# Nanobody substitutions at the surface of a Chloroflexota MPN domain-containing protein

Target, an MPN domain-containing protein from Chloroflexota (possibly a single domain of it): MEKIEIGREDHQAMLEQLQAAYPLEACGIMAGKGSLVERLYPVDNQLKSPHAYKMEPNQQLKALLDLEEKGWEMLAIYHSHPMGPDVPSSLDVAQATYPDAAHVIVSLRDRQRPSVRAFQILGEVIVEIPYYLV

Starting nanobody (VHH): EVQLVESGGGLVQPGGSLTLSCAASGFTFSEYFMAWYRQAPGKKRELVAFIFPNSYALYMDSVKGRFTISRDNAKNSVYLQMNSLRAEDTAVYYCAASKRLLGDQSWGQGTLVTVSS

This is the structural model for those sequences.
Amino acid sequence: MEKIEIGREDHQAMLEQLQAAYPLEACGIMAGKGSLVERLYPVDNQLKSPHAYKMEPNQQLKALLDLEEKGWEMLAIYHSHPMGPDVPSSLDVAQATYPDAAHVIVSLRDRQRPSVRAFQILGEVIVEIPYYLV
Amino acid sequence: EVQLVESGGGLVQPGGSLTLSCAASGFTFSEYFMAWYRQAPGKKRELVAFIFPNSYALYMDSVKGRFTISRDNAKNSVYLQMNSLRAEDTAVYYCAASKRLLGDQSWGQGTLVTVSS
Repeated sequence: MEKIEIGREDHQAMLEQLQAAYPLEACGIMAGKGSLVERLYPVDNQLKSPHAYKMEPNQQLKALLDLEEKGWEMLAIYHSHPMGPDVPSSLDVAQATYPDAAHVIVSLRDRQRPSVRAFQILGEVIVEIPYYLV
Repeated sequence: EVQLVESGGGLVQPGGSLTLSCAASGFTFSEYFMAWYRQAPGKKRELVAFIFPNSYALYMDSVKGRFTISRDNAKNSVYLQMNSLRAEDTAVYYCAASKRLLGDQSWGQGTLVTVSS
């Protein structure tokens, strides 16, 4: 994955979902083709925690089945850091399970100006990739 | 060439248990997503359980708590432990492999599981 391209409406919908869960971490899946996001799948954070997330497994699986049926791929997993920085934590790196999917991190340290960054996590190697509004 | 060979199917009574095995060859097993699907008479093939290269697993609601998928990357094998079997679990079970999540699956030949008194 070399970049993420997302429409302004989907980007805003993601931010609204993540803000509504504050101060808990929230998460979801970005699905689409190539680098272009076609749909977001919000997923409950099973941990209900401000410091960690785990996608609720039933919702995660339903999202994967739906995106496969529509001919899409999982382009990224996104989640918020309500109080933390806009980079993957050591826990995020240790729990990265999707080698082909990007990770989109939204920091809400400044809630009026959320920071959104995208990364590939390849084992312990973190590579930032572009995140474009299209 | 991707090859997947399922085994372990058979006739079992309701409430019983079976372990299915899938031996894989022809690809770098540790890099692949593996899955079990099943197809009951008159129904389309459906996902049962899905396992990531790092052994993270996801289950359909119908089997959650009763079935366990696992993998042994050293033996190039994936398993399905089926407990508390019910008549509706009767199906041909297929092992599947993909380098991408659920897309571009390669399939085994299937193994029949019959749950009947």

The site centres on a target helix that presents hydrophobic Leu61, Leu64 and Leu65 alongside polar Asn58, Gln60 and Glu68. A strand contributes Glu73 and Met74, and a loop contributes Thr97 and Tyr98. In the starting nanobody, framework residues lie against the helix, CDR2 spans helix and loop, and CDR3 reaches all three elements.

Residues are numbered sequentially along each chain, not by an antibody scheme. All structures and binding effects here are computed predictions, and experiments might show otherwise.

## CDR3 at the acidic edge

Trial 1 makes G103K in CDR3, where the binder's Gly103 only grazes target Glu68. The prediction classifies the substitution as affinity-enhancing. Lys103 forms salt bridges with target Glu68 and Glu73, rests against Glu73 and hydrogen-bonds to the backbone of Trp72. Placing a positive charge by these acids probably outweighs the contacts lost elsewhere: binder Leu47, Phe52 and Asp61 let go of target Leu65, Thr97 and Asn58, respectively. G103K is carried forward.

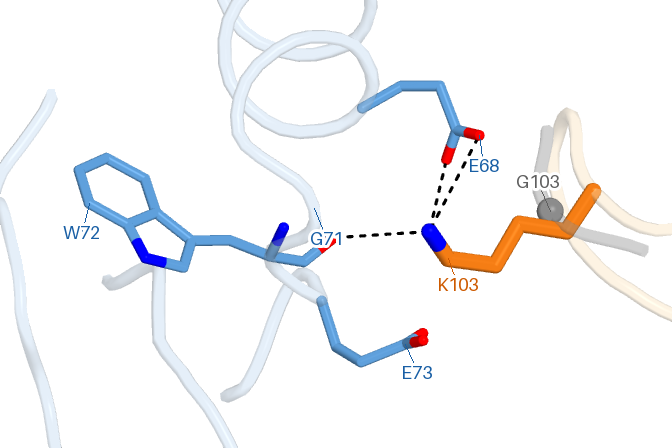
G103K is shown with the old side chain in gray, the new one in orange, and target Glu68, Gly71, Trp72 and Glu73 in blue. Here and below, any dashes link polar atoms that lie close in one sampled model; a bond that most other predictions lack is treated as absent in the text.

## CDR2 and CDR3 along the helix and loop

Trial 2 introduces F52Y in CDR2, where Phe52 now lies against target Tyr98. The model says this weakens the interface, so Phe52 stays. Tyr52 keeps the Tyr98 contact and adds a hydrogen bond to target Gln60. The contacts alone do not explain the decline, though the new bond may not repay the cost of taking the hydroxyl out of water.

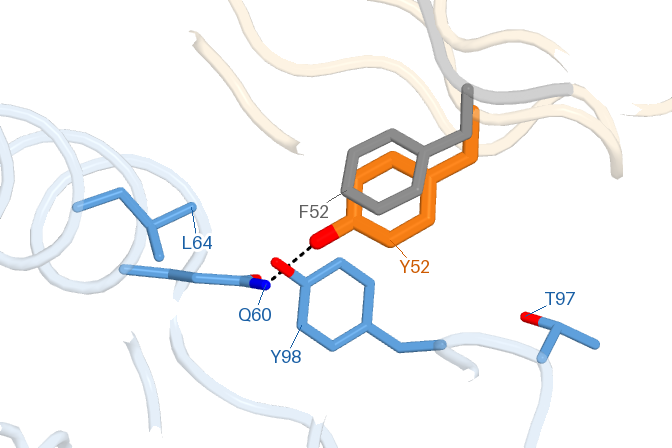
F52Y is shown with target Gln60, Leu64, Thr97 and Tyr98.

Trial 3, F52N, replaces the same ring beside target Tyr98 with a small amide. Predicted affinity stands far below that of the best design so far, and the substitution is dropped. The nanobody cannot be placed reliably on the target, so there are no new contacts to describe. Asparagine may be too polar for this packing position.

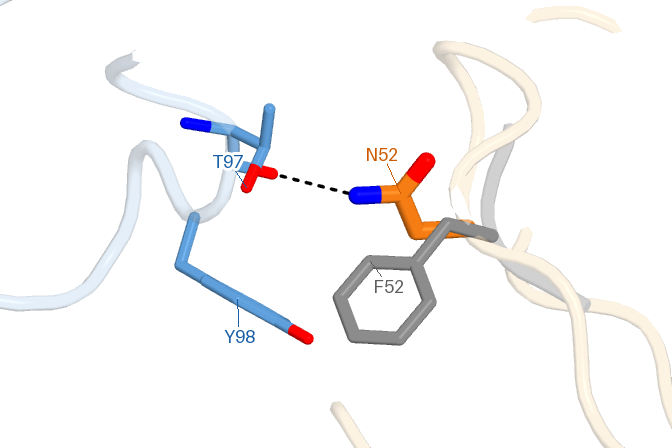
F52N is shown with target Thr97 and Tyr98.

Trial 4 makes Y56I in CDR2, where Tyr56 both leans on target Gln60 and hydrogen-bonds to it. The computed classification is strongly affinity-reducing, and Tyr56 is retained. No dependable binding arrangement emerges. Isoleucine has neither the reach nor the hydroxyl of tyrosine, which plausibly leaves Gln60 without its partner.

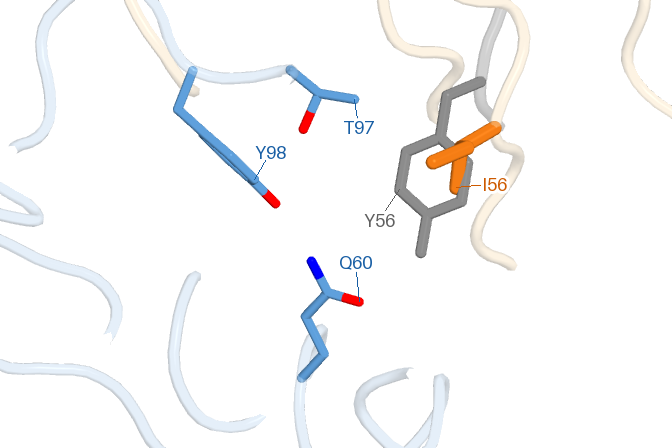
Y56I is shown with target Gln60, Thr97 and Tyr98.

Trial 5 tests N54D at a CDR2 asparagine that lightly brushes target Thr97. According to the model, the interface weakens, so Asn54 remains. Asp54 does settle against Thr97, so lost packing there is not the explanation. One possibility is that a negative charge is poorly accommodated beside this target loop, which also carries Asp100.

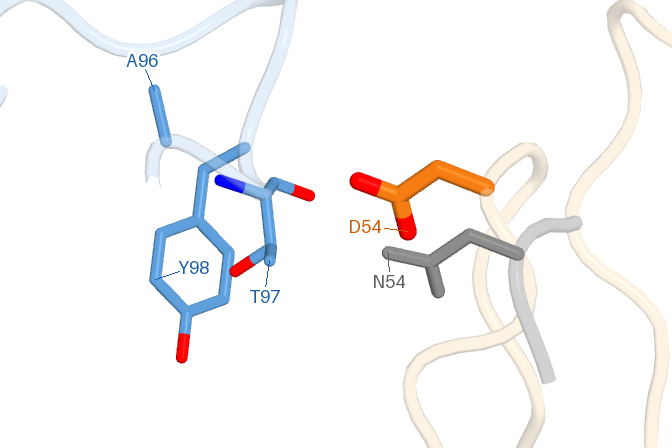
N54D is shown with target Ala96, Thr97 and Tyr98.

Trial 6 introduces L102Y in CDR3, where Leu102 sits against Leu64 of the target helix. Expected affinity falls far below that of the best design so far, which keeps its leucine. The variant's position on the target is uncertain. A likely difficulty is fitting a large, hydroxyl-tipped side chain against the helix's nonpolar leucines.

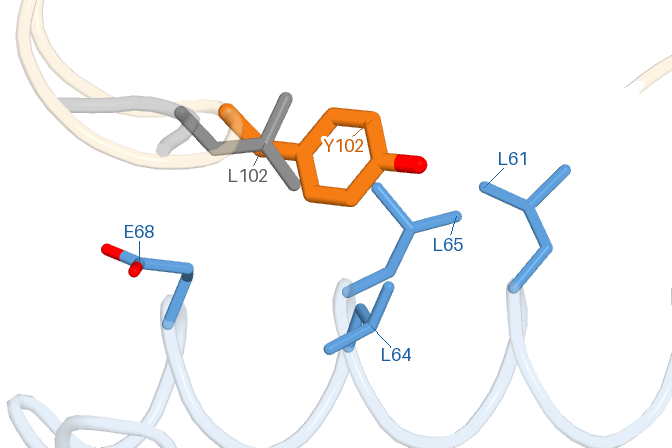
L102Y is shown with target Leu61, Leu64, Leu65 and Glu68.

Trial 7, F52L, exchanges the CDR2 ring that contacts target Tyr98 for a branched aliphatic side chain. It is predicted to be strongly affinity-reducing and is set aside. The modelled complex is too uncertain for its contacts to be read. Hydrophobicity alone appears insufficient at binder position 52, suggesting that shape matters too.

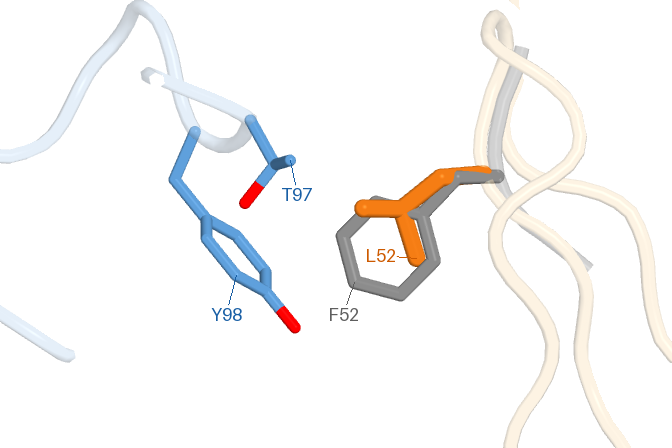
F52L is shown with target Thr97 and Tyr98.

Trial 8 makes L101P in CDR3, where Leu101 currently touches target Leu64. The model says this strengthens the interface. Pro101 contacts both Leu64 and Tyr98, while binder Tyr56, Arg100 and Leu102 gain packing against target Lys54, Glu73 and Leu65, respectively. Proline restricts the backbone and may hold CDR3 in a shape that seats the surrounding residues better. L101P joins G103K in the best design so far.

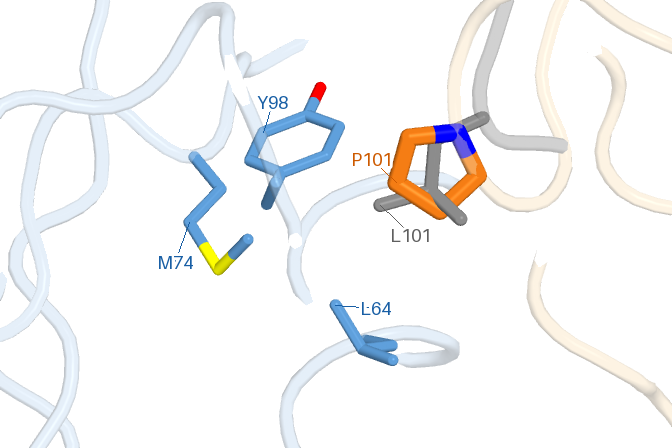
L101P is shown with target Leu64, Met74 and Tyr98.

Trial 9 applies N54D to the Pro101 design, in which Asn54 rests against target Thr97. Computed affinity stands far below that of the best design so far, and Asn54 again stays. This time no reliable placement is found. A penalty in both backgrounds supports the inference that this part of the target loop prefers a neutral amide to a carboxylate.

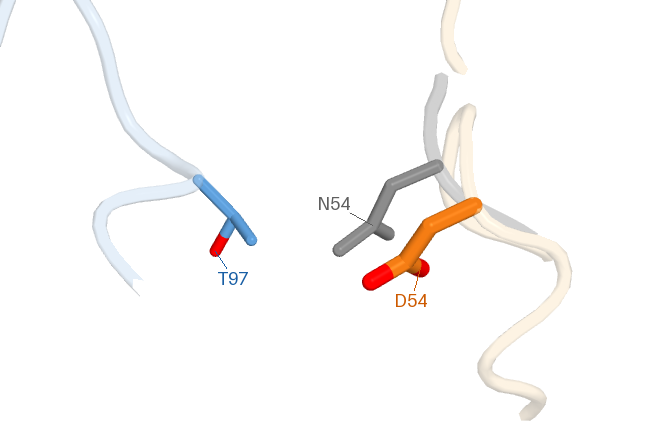
N54D is shown with target Thr97.

Trial 10 applies Y56I to the same design, where Tyr56 lies along target Lys54 and hydrogen-bonds to Gln60. The modelled interface weakens, and the substitution is not kept. Ile56 makes no lasting contact with the target. As in trial 4, the shorter, nonpolar side chain seems unable to reach or bond with the partners of tyrosine.

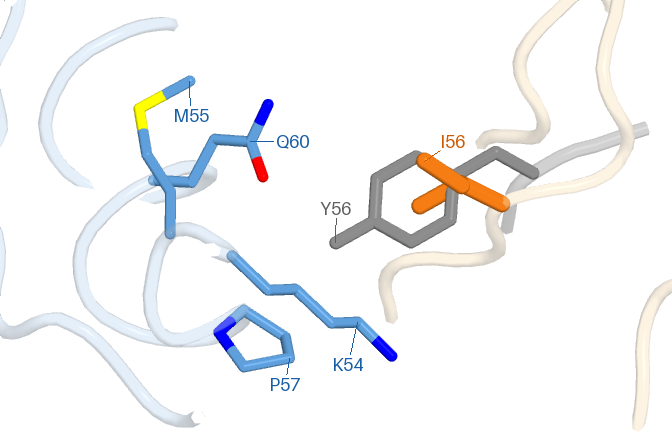
Y56I is shown with target Lys54, Met55, Pro57 and Gln60.

Trial 11 tests L102F in CDR3, where Leu102 now touches target Leu64 and Leu65. Predicted affinity is about level with that of the best design so far, so Leu102 stays. Phe102 spreads across target Leu61, Leu64, Leu65 and Glu68. Binder Lys103 regains a salt bridge to target Glu68, while binder Arg100 loses its packing against Glu73, and these changes may offset one another. The contrast with L102Y points to the hydroxyl as the problem there, although that trial lacks Pro101.

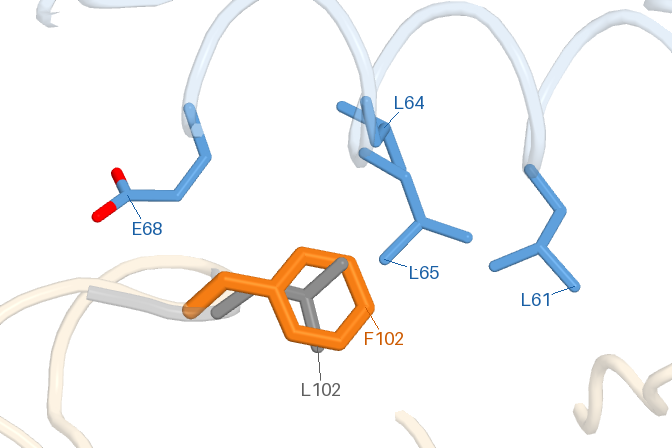
L102F is shown with target Leu61, Leu64, Leu65 and Glu68.

Trial 12 makes F52T in CDR2, where Phe52 at this stage only skims target Gln60 and Thr97. The predicted classification is affinity-enhancing, and F52T is carried forward with G103K and L101P. Thr52 fits against target Tyr98. Threonine branches close to the backbone and may offer a compact packing surface that asparagine, leucine and the aromatic rings do not. The other substitutions here precede L101P, however, so the background could also contribute.

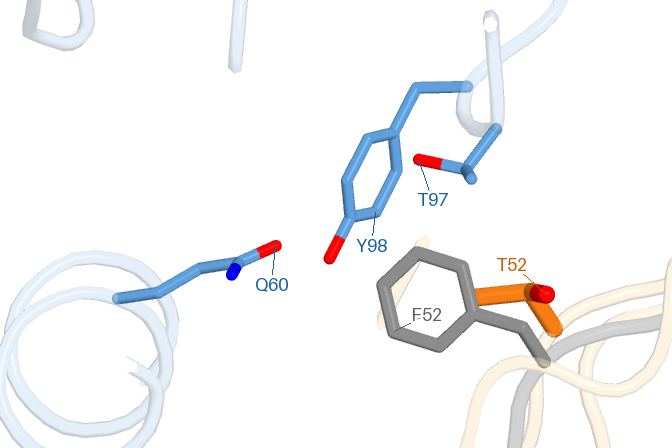
F52T is shown with target Gln60, Thr97 and Tyr98.

## CDR1 and CDR3 around target Tyr98

Trial 13 introduces F33R in CDR1, where Phe33 lies against target Tyr98. The model says this greatly weakens the interface, and it is discarded. No trustworthy arrangement of the complex results. A flexible, charged side chain probably cannot replace the ring-to-ring packing, even with the acidic Asp100 in the same target loop.

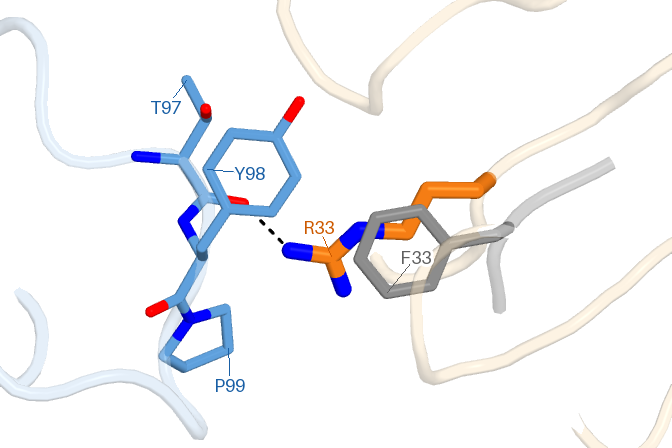
F33R is shown with target Thr97, Tyr98 and Pro99.

Trial 14, F33Y, adds a hydroxyl to the same CDR1 ring beside target Tyr98. Predicted affinity stands above that of the best design so far, and F33Y is adopted. Tyr33 preserves the Tyr98 contact, while binder Pro101 loses touch with target Leu64. These contacts do not account for the gain, and no new hydrogen bond to the target appears.

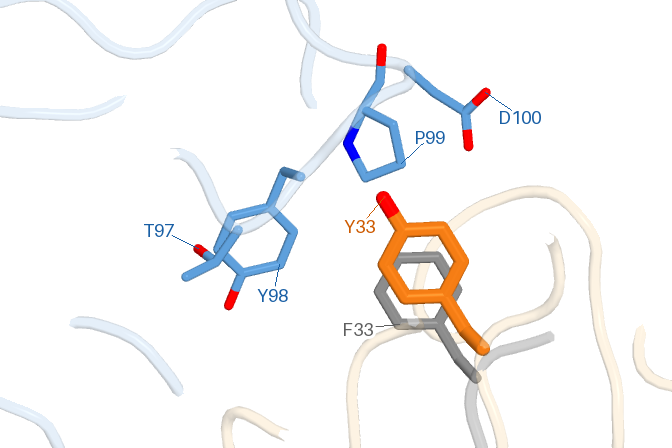
F33Y is shown with target Thr97, Tyr98, Pro99 and Asp100.

Trial 15 makes P101Y in CDR3, where Pro101 rests on target Tyr98. The prediction classifies it as strongly affinity-reducing, so Pro101 remains. Tyr101 instead contacts target Leu67 and Met74 and hydrogen-bonds to the Met74 backbone, and binder Lys103 gains packing against target Glu68. These additions apparently fail to make up for losing the Tyr98 contact, the backbone restraint of proline, or both.

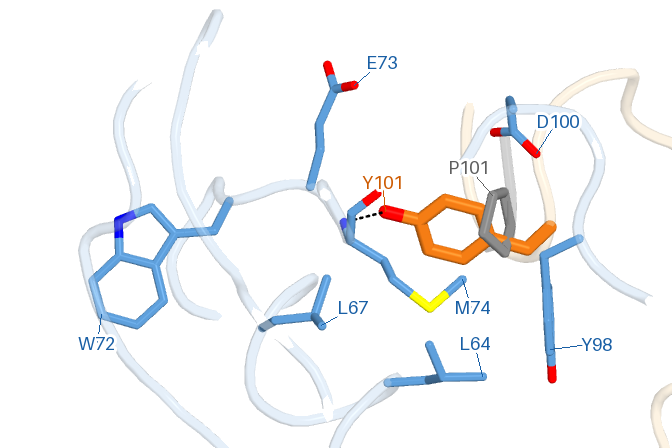
P101Y is shown with target residues including Leu64, Leu67, Met74 and Tyr98.

Trial 16 tests Y33H in CDR1, where Tyr33 sits against target Tyr98. In the model the interface becomes much weaker, and Tyr33 is retained. His33 makes only marginal contact with Tyr98, although binder Leu47 picks up target Leu65. The smaller, more polar ring probably offers too little packing surface compared with phenylalanine or tyrosine.

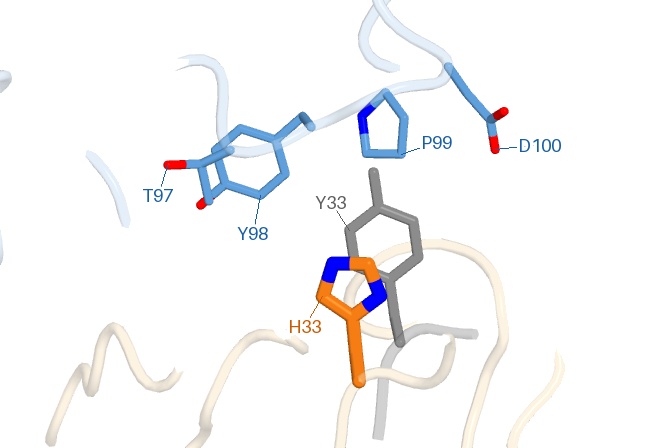
Y33H is shown with target Thr97, Tyr98, Pro99 and Asp100.

## The interface as a whole

The best design overall comes from trial 14 and carries F33Y, F52T, L101P and G103K. It is predicted to bind far better than the starting nanobody, and its interface is modelled with confidence.

Its sequence: EVQLVESGGGLVQPGGSLTLSCAASGFTFSEYYMAWYRQAPGKKRELVAFITPNSYALYMDSVKGRFTISRDNAKNSVYLQMNSLRAEDTAVYYCAASKRPLKDQSWGQGTLVTVSS

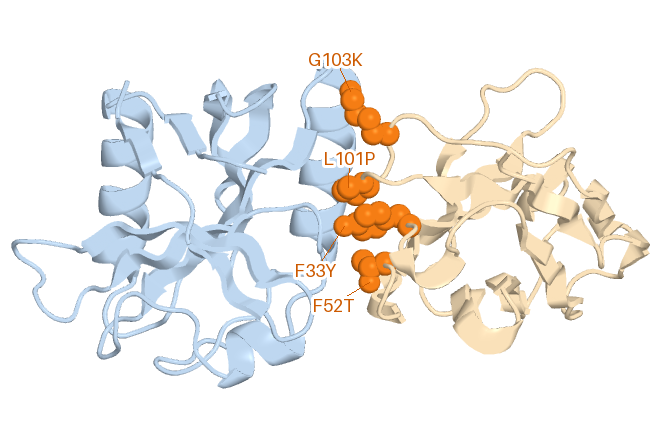
The whole final complex is shown with the target in pale blue, the binder in pale orange and the side chains that differ from the start as orange spheres.

The predictions favor a binder that surrounds target Tyr98, here with Tyr33, Phe50, Thr52 and Pro101. The preferred combination is a six-membered aromatic ring at binder position 33, ideally tyrosine, with compact threonine at 52 and proline at 101. Nearby, neutral hydrogen-bonding side chains are favored: binder Asn54 bonds to the backbone of target Ala96, and binder Tyr56 bonds to Gln60 while lying against Lys54 and Thr97.

The target helix takes nonpolar partners, with leucine and phenylalanine faring about equally at binder position 102. Binder Leu47, Leu58 and Met60 also cover this helix, and binder Lys64 hydrogen-bonds to target Asn58, though no trial tests these positions. At the acidic edge, lysine is favored over glycine at binder position 103. In the final model it only packs against target Glu73, and the salt bridge comes from binder Arg100.

The predictions disfavor arginine or histidine at binder position 33, aspartate at 54, isoleucine at 56 and tyrosine at 101. In the Leu101 background, they also disfavor asparagine, leucine or tyrosine at 52 and tyrosine at 102. Because tyrosines at 52 and 101 add hydrogen bonds yet lower predicted affinity, the predictions appear to favor a close fit around target Tyr98 over simply adding contacts.